# Nanobody design against an HTH cro/C1-type domain-containing protein

The target was an HTH cro/C1-type domain-containing protein from the Microgenomates group.

Target sequence: MNNKIKWVSHEKLKSDLMKDPEFRREYDALQPEFEIAEQIIKARIERKISQAELAKRMKTGQAVVSRLEGANGSPSLALLKRLARALGIKLQLTIQ

Starting nanobody (numbered sequentially, not by an antibody scheme): EVQLVESGGGLVQAGGSLRLSCVASGITPLSLFMAWYRQPPGNERDWVATILGSSTRYADSVKGRFTVSRDNAKNTLYLQMNSLEPEDTATYYCWDGIRNIWGQGTLVTVSS

A model of the two together, with the target as the first chain:
């Protein structure tokens, strides 16, 4: 398939969905999980580490890392600490 | 590292039905936030349906005719399309809202 696909920005897509108040409420309820997942994906990719390698460093299964990066559940603080140590990063909580 | 693959497109008569599938590569679970978009010929990509956890939402143009669902055991996102109209002709894409990745698309052509 050689056809070019028009890129639709992530922000445009989310902005359109957030016009619906019910979607906005549901998204906001899960925003911490989404933000955790997005930051972990970014940190891992920047360090050129696979999900399997991260799981190895955390002494856990790859399925655990994969579920975390898909925002498929609420990780424990203990799990996040192990992840931070494995990536060499600091956890920081910002409340607005 | 994660790739999305859509399938199930084809040619169908108006009033017919199709079920589209979207899978992630390997054994990677789909993210909690997934959506279907479509791009009609010569037009911009339009939102069709969203699944956020178990909650679903639809564009007005497809409400009542299309159903988005998820089978976690098969790690597959579905779009069941009923009562298809020629205006539904488009390339359909799945989108992972957490990983911000798109599939390659699957073409649906609805003839009158």

All structures and outcomes below were computed rather than measured, and remain unverified predictions.

## Round 1: leucine 52 to methionine

This CDR2 replacement was predicted to be advantageous, and the variant became the parent. Leu52 had rested against the target's Phe23, Glu26, Tyr27, Leu30 and Phe34. Methionine kept all of these except Leu30, while the binder's Phe33 lost Leu17, Phe23 and Tyr27. A flexible, unbranched chain may fit this aromatic patch more comfortably, but the contacts alone did not explain the gain.

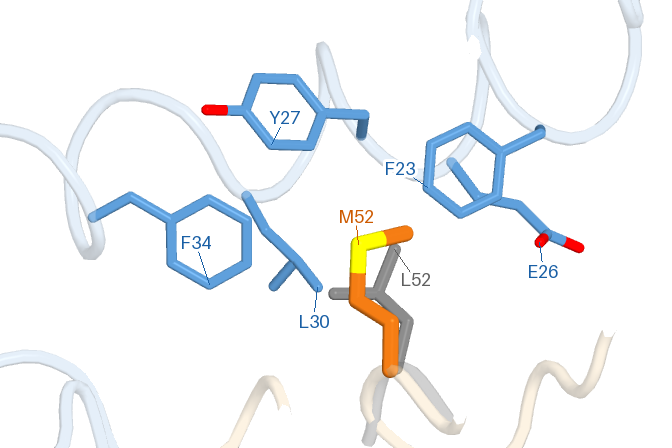
Leucine 52 to methionine beside target Phe23, Tyr27 and Phe34, with the old side chain gray, the new one orange and target residues blue. Dashes in these pictures mark polar contacts in a single prediction; only those that persist from model to model count as bonds in the text.

## Round 2: glycine 97 to leucine, arginine 99 to serine

With this CDR3 pair the modelled interface deteriorated. Leu97 lay against the target's His10 and Leu13, but the backbone hydrogen bond at this position moved from His10 to Lys14. Ser99 lost arginine's hydrogen bond to the backbone of target Ser66 and only grazed Ile41. The binder also shifted, and neither replacement could be blamed separately.

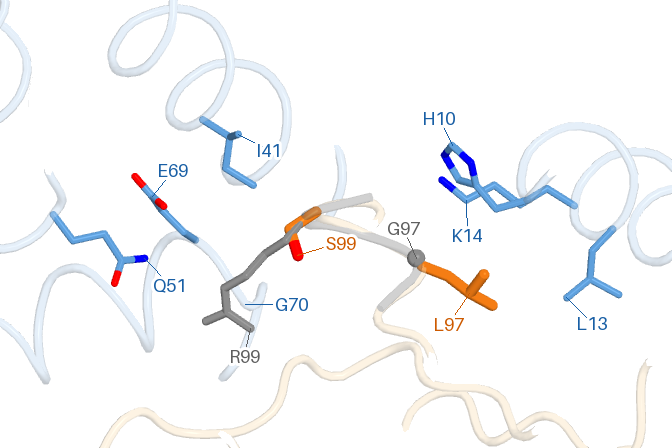
Glycine 97 to leucine and arginine 99 to serine, with target His10, Leu13, Lys14 and Ile41.

## Round 3: phenylalanine 33 to tyrosine, methionine 52 to tyrosine, arginine 57 to aspartate

These replacements in CDR1 and CDR2 were predicted to be severely damaging, and the binder could not be placed reliably. In the parent, Phe33 and Met52 both touched the target's Phe34, and Arg57 formed a salt bridge with its Asp20. The tyrosines may have crowded a largely nonpolar surface, and Asp57 would have faced a like charge.

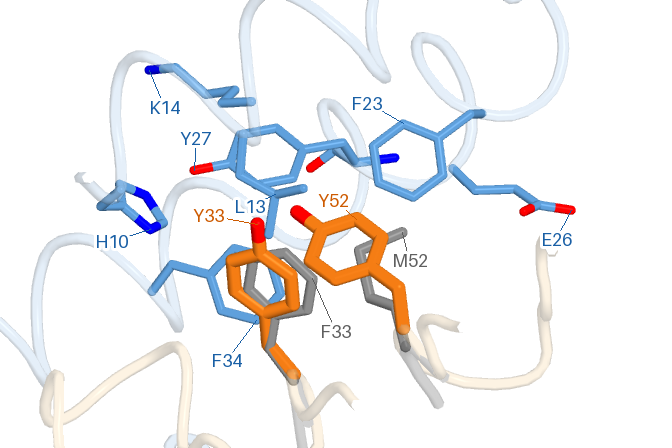
Methionine 52 and phenylalanine 33 to tyrosine, laid onto the parent's pose near target His10, Phe23, Tyr27 and Phe34.

## Round 4: proline 29 to serine, leucine 32 to proline, arginine 99 to isoleucine

The variant was far inferior by the score and had no dependable docking position. In CDR1, Pro29 had made only slight contact, but Leu32 had touched the target's Leu30, Phe34 and Ala71 and shared a backbone hydrogen bond with Gly70. Proline, rigid and lacking an amide hydrogen, could have disrupted that arrangement. In CDR3, isoleucine could not reproduce arginine's side-chain bond to target Ser66.

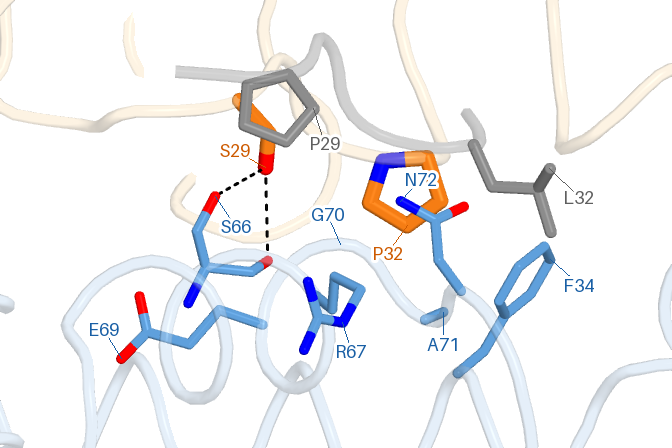
Leucine 32 to proline and proline 29 to serine, with target Phe34, Ser66, Gly70 and Ala71.

## Round 5: threonine 28 to isoleucine, isoleucine 98 to glycine

This pair was expected to hurt badly, and the binder's placement was again uncertain. Thr28 in CDR1 had only brushed the target's Ser66, whereas Ile98 in CDR3 had covered its Phe34 and Ala71. Losing that hydrophobic side chain was the likelier cause, although it was not tested alone.

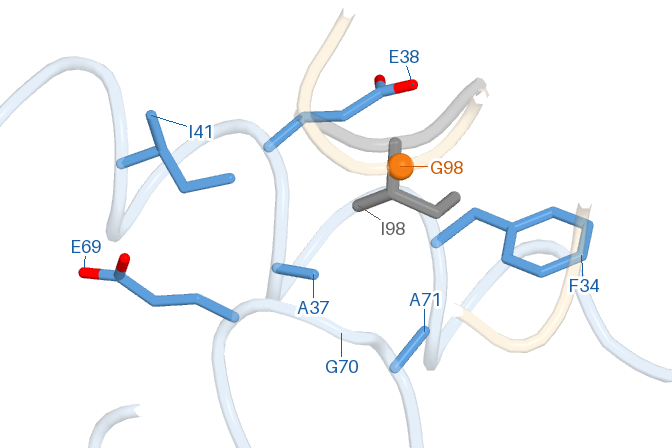
Isoleucine 98 to glycine, laid onto the parent's pose near target Phe34 and Ala71.

## Round 6: proline 29 to serine, arginine 57 to alanine

These replacements were predicted to be tolerated, with too little change to displace the parent. Like proline, Ser29 skimmed the target's Ser66, Arg67 and Asn72. Ala57 kept contact with target Phe23 but lost Leu17 and the Asp20 salt bridge, while the binder's Phe33 and Thr50 picked up Leu17 and Phe23, respectively. The salt bridge therefore appeared dispensable, and Ser29 an unlikely cause of the round 4 result.

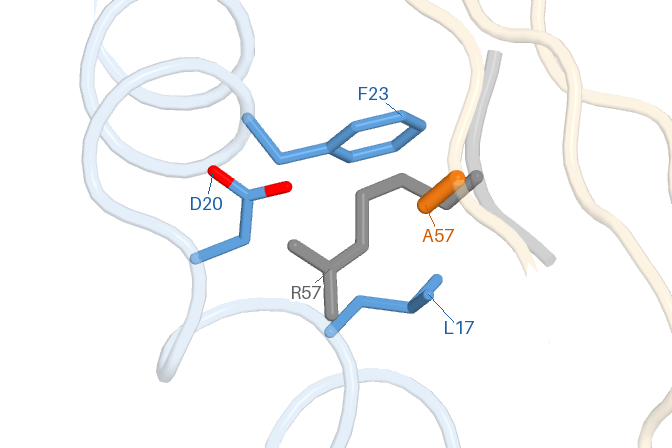
Arginine 57 to alanine, with target Leu17, Asp20 and Phe23.

## Round 7: proline 29 to aspartate, phenylalanine 33 to leucine, asparagine 100 to serine

The variant was about level by the score, so the parent stayed. Asp29 gained a salt bridge with the target's Arg67, and the binder's Thr28 made a backbone hydrogen bond to Ser66. Against that, Leu33 no longer held target His10 or Phe34, Ser100 in CDR3 lost Trp7, and the binder's Glu1 lost its salt bridge with Arg44. Gains and losses may have cancelled.

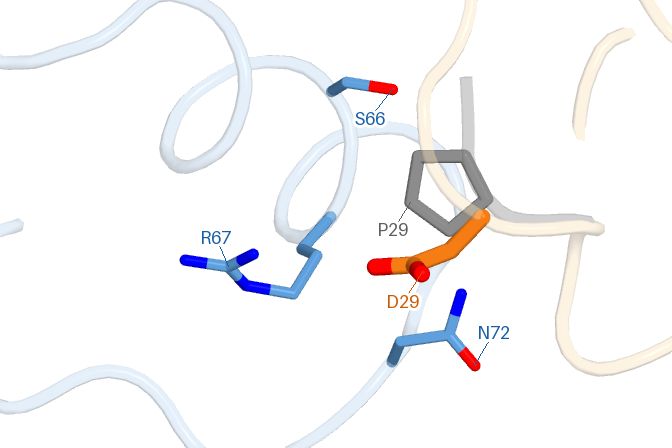
Proline 29 to aspartate, with target Ser66, Arg67 and Asn72.

## Round 8: serine 55 to tyrosine, glycine 97 to tyrosine, asparagine 100 to aspartate

The modelled interface improved, and all three replacements passed into the new parent. In CDR2, Tyr55 exchanged serine's hydrogen bond to the target's Glu26 for one to Asp20, and lay along Glu22 and Phe23. In CDR3, Tyr97 kept the backbone bond to target His10 while adding side-chain contact with His10 and Leu13. Asp100 left target Trp7 for His10 and a salt bridge with Lys6. Each change looked chemically favorable, but their shares of the gain were unresolved.

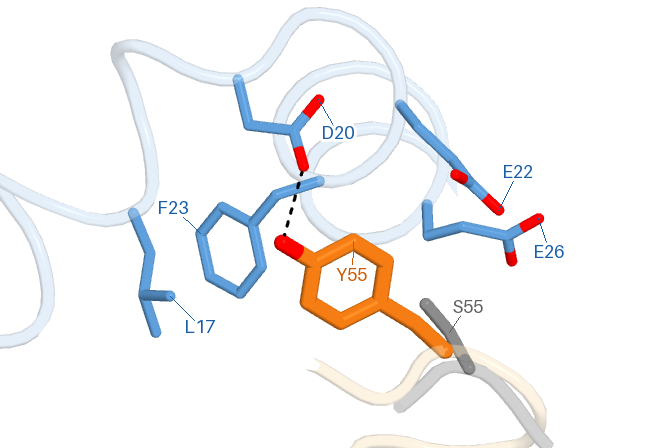
Serine 55 to tyrosine, with target Asp20, Glu22, Phe23 and Glu26.

## Round 9: tyrosine 55 to lysine, aspartate 100 to asparagine

Together these were predicted to be damaging. Lys55 touched only the target's Glu26 and formed no salt bridge, despite the acidic surroundings. Neutral Asn100 stayed against target His10 but lost the pairing with Lys6. Either change could have caused the decline.

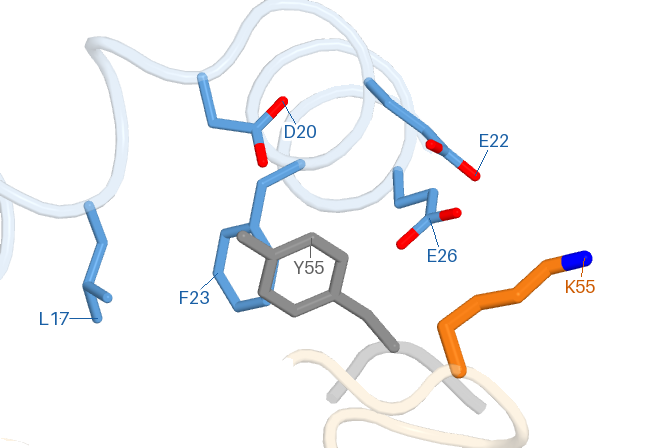
Tyrosine 55 to lysine, with target Asp20, Glu22, Phe23 and Glu26.

## Round 10: serine 31 to aspartate, tyrosine 55 to phenylalanine

The modelled interface deteriorated sharply. Ser31 in CDR1 had sat against the target's Gly70, and aspartate added hydrogen bonds to Asn72 and the Ala71 backbone. However, the binder shifted and its Leu30 lost a backbone bond to Asn72. Phe55, lacking a hydroxyl, gave up the bond to target Asp20. New hydrogen bonds in CDR1 thus did not ensure a better design.

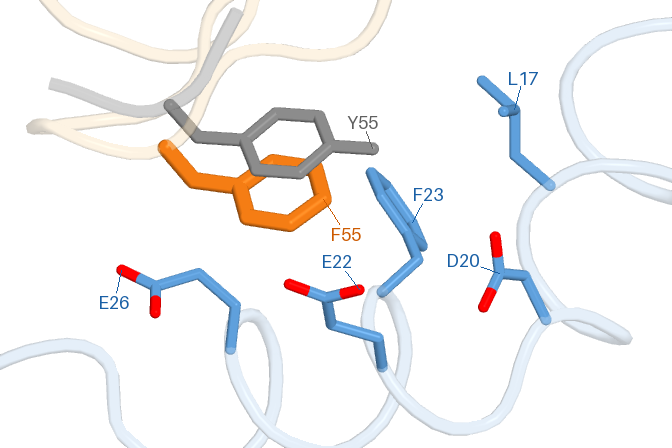
Tyrosine 55 to phenylalanine, with target Asp20, Glu22, Phe23 and Glu26.

## Round 11: tyrosine 55 to glycine

This replacement was predicted to be tolerated, though the parent was retained. Glycine lost the ring contacts and the hydrogen bond to the target's Asp20, keeping only a faint touch on Glu26. Tyr55 therefore seemed to contribute little, which pointed toward the CDR3 changes for the gain in round 8 and toward Asp31 for the loss in round 10.

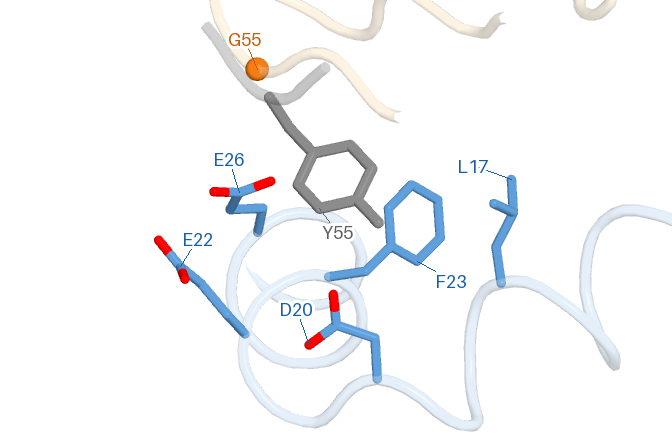
Tyrosine 55 to glycine, with target Asp20, Glu22, Phe23 and Glu26.

## Round 12: leucine 32 to isoleucine, arginine 57 to histidine, tyrosine 97 to threonine

This combination was inferior to the parent by the score. Ile32 preserved leucine's contacts and added the target's Asn72. His57 kept target Leu17 but lost the Asp20 salt bridge. Thr97 hydrogen-bonded to target His10 but no longer covered it or Leu13. Because alanine had been tolerated at binder position 57, the missing ring at 97 was a plausible cause.

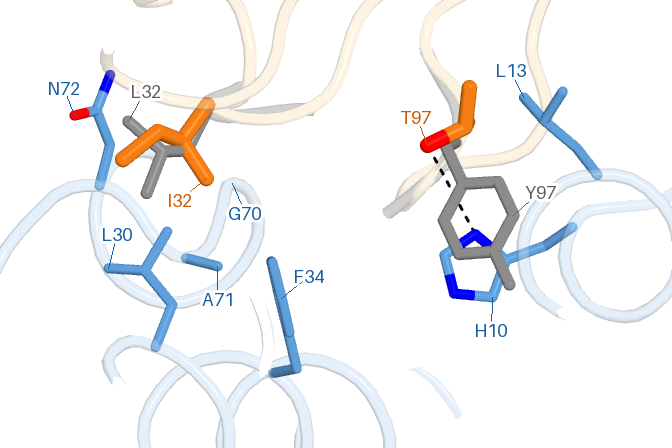
Leucine 32 to isoleucine and tyrosine 97 to threonine, with target His10, Leu13, Phe34 and Gly70.

## Round 13: phenylalanine 33 to isoleucine, threonine 50 to aspartate

These replacements were predicted to be highly damaging. Ile33 still met the target's Phe23, Tyr27 and Phe34, but no longer reached Leu13 or Leu17, and the binder moved. In CDR2, Asp50 touched target Leu17 as threonine had. Placing a charge against that nonpolar side chain may have been costly, particularly as a smaller residue at binder position 33 had been tolerated in round 7.

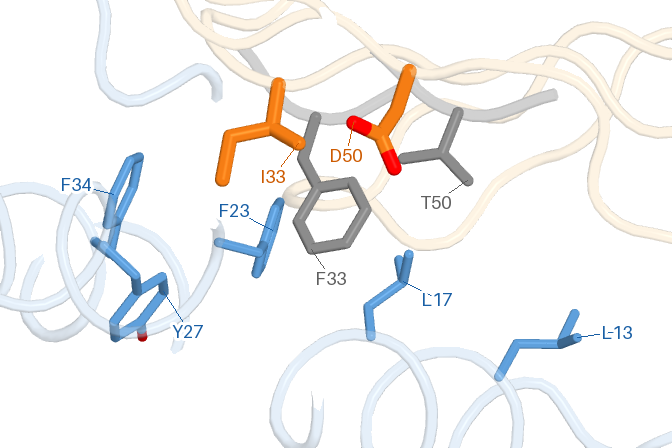
Phenylalanine 33 to isoleucine and threonine 50 to aspartate, with target Leu13, Leu17, Phe23, Tyr27 and Phe34.

## Round 14: leucine 32 to lysine, arginine 57 to histidine, tyrosine 97 to asparagine

The three changes were expected to hurt. Lys32 retained leucine's contacts, including the backbone bond with the target's Gly70, and His57 made only marginal contact with Leu17 and Asp20. Asn97 lost both the backbone bond to target His10 and the contact with Leu13. As in round 12, removing Tyr97 coincided with a decline, but was not isolated.

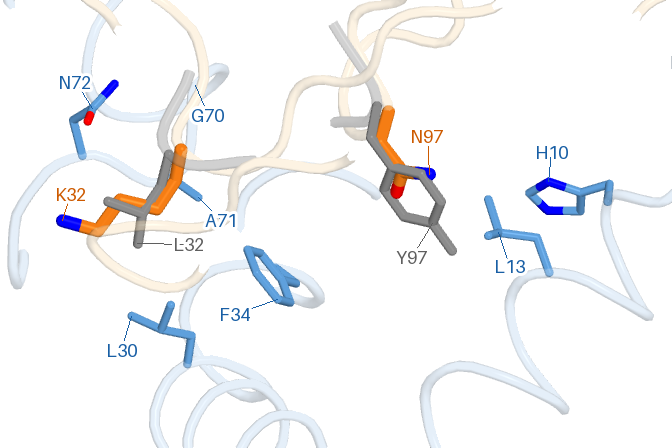
Leucine 32 to lysine and tyrosine 97 to asparagine, with target His10, Leu13, Phe34 and Gly70.

## Round 15: tyrosine 55 to arginine

The modelled interface deteriorated with this single replacement. Arginine formed a salt bridge with the target's Glu22 and touched Glu26, but left Asp20 and Phe23. Since glycine had lost those contacts harmlessly, the long, charged side chain itself may have been the liability. Lysine in round 9 fitted that reading.

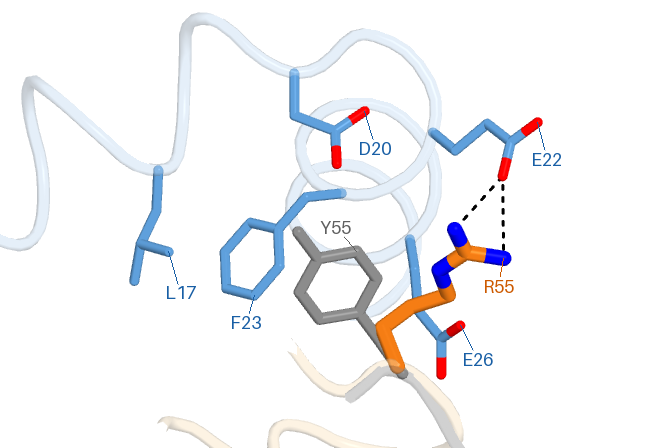
Tyrosine 55 to arginine, with target Asp20, Glu22, Phe23 and Glu26.

## Round 16: serine 31 to histidine

Histidine here was far inferior by the score. It reached beyond the target's Gly70 to Phe34 and Ala71, but the binder's Leu30 lost its backbone bond to Asn72, just as with Asp31. The binder's Pro29 also lost target Arg67. A side chain larger than serine probably pushed CDR1 out of its close fit against this turn of the target.

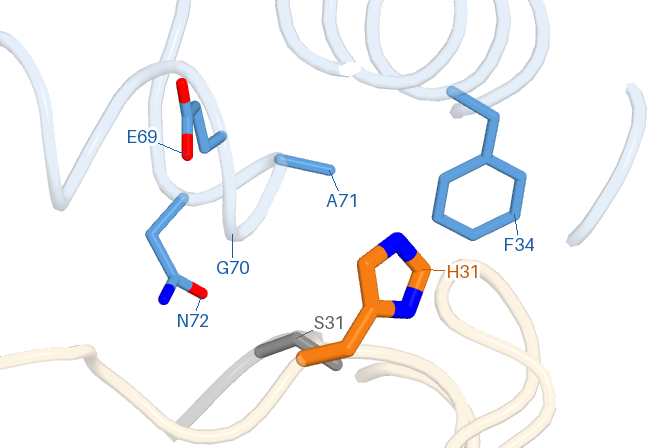
Serine 31 to histidine, with target Phe34, Gly70, Ala71 and Asn72.

## Round 17: isoleucine 27 to leucine, leucine 32 to asparagine

This CDR1 pair was predicted to be advantageous, and both replacements entered the parent. Binder residue 27 had no lasting target contact before or after. Asn32 gave up the target's Leu30, kept Phe34, Ala71 and the Gly70 bond, and added a backbone hydrogen bond to Asn72. That bond may have secured the loop, although an indirect effect of Leu27 could not be excluded.

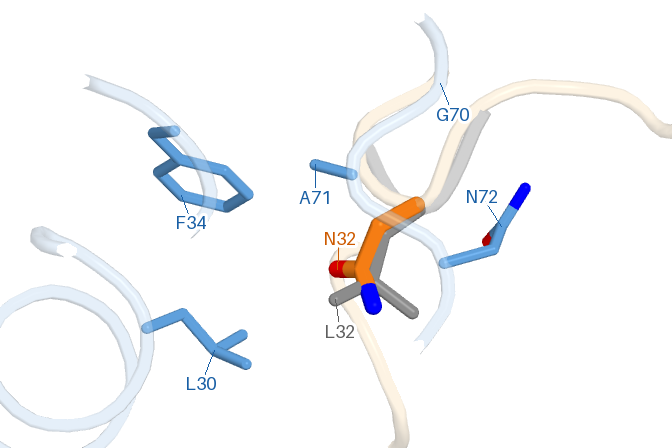
Leucine 32 to asparagine, with target Leu30, Phe34, Gly70, Ala71 and Asn72.

## Round 18: methionine 52 to leucine, arginine 57 to valine

These CDR2 replacements were expected to hurt, and the parent was kept. Leu52 regained the target's Leu30, while Val57 kept Leu17 but lost the Asp20 salt bridge. The binder's Asn32 lost Phe34 and traded its Asn72 bond for one to the Ala71 backbone. The result agreed with the preference for methionine in round 1, though valine may have contributed.

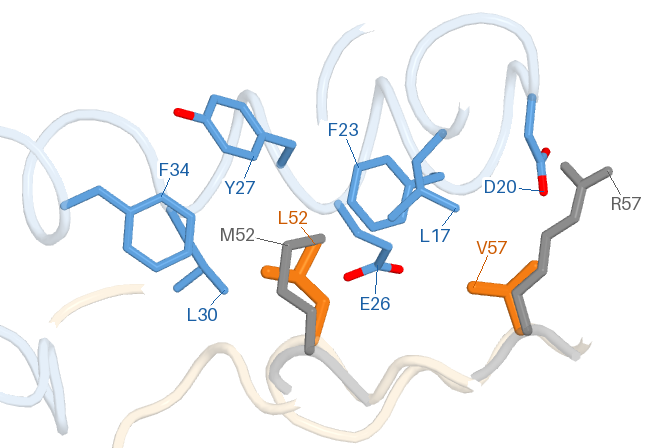
Methionine 52 to leucine and arginine 57 to valine, with target Leu17, Asp20, Phe23, Leu30 and Phe34.

## Final design

The best design came from round 17 and carried Leu27, Asn32, Met52, Tyr55, Tyr97 and Asp100. It was far superior to the start by the score, and its interface was confidently predicted. Asp100 still touched the target's His10, although its Lys6 salt bridge did not persist.

Final sequence: EVQLVESGGGLVQAGGSLRLSCVASGLTPLSNFMAWYRQPPGNERDWVATIMGSYTRYADSVKGRFTVSRDNAKNTLYLQMNSLEPEDTATYYCWDYIRDIWGQGTLVTVSS

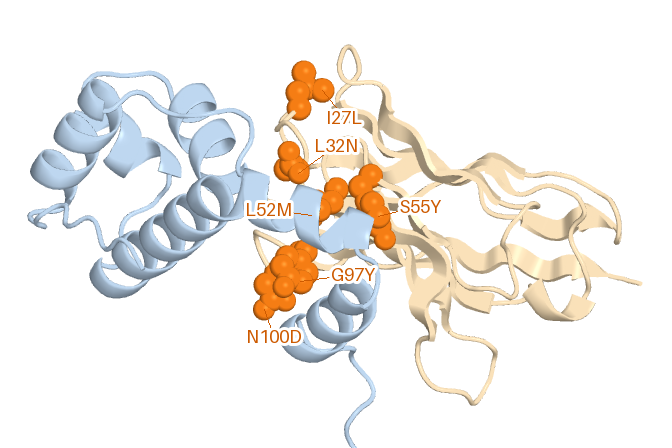
The final complex, with the target pale blue, the binder pale orange and side chains that differ from the start as orange spheres.

## What the predictions favored

The predictions favored hydrophobic cover for the target's Phe23, Tyr27 and Phe34, supplied by the binder's Met52 and Phe33, with Ile98 also on Phe34. Methionine was preferred to leucine at binder position 52. Against target Gly70 to Asn72, they favored a small serine at 31 and backbone hydrogen bonds from binder residues 30 and 32, with asparagine at 32. In CDR3, the better designs had Tyr97 over target His10 and Leu13, Arg99 bonded to the Ser66 backbone and aspartate at 100, though these were only varied in combination.

Binder positions 29, 55 and 57 were more forgiving, and salt bridges to the target's Asp20 and Glu22 offered no clear predicted benefit. The clearest things to avoid were a larger side chain at binder position 31 and arginine at 55. Combined replacements also cautioned against proline at 32, aspartate at 50 and glycine at 98.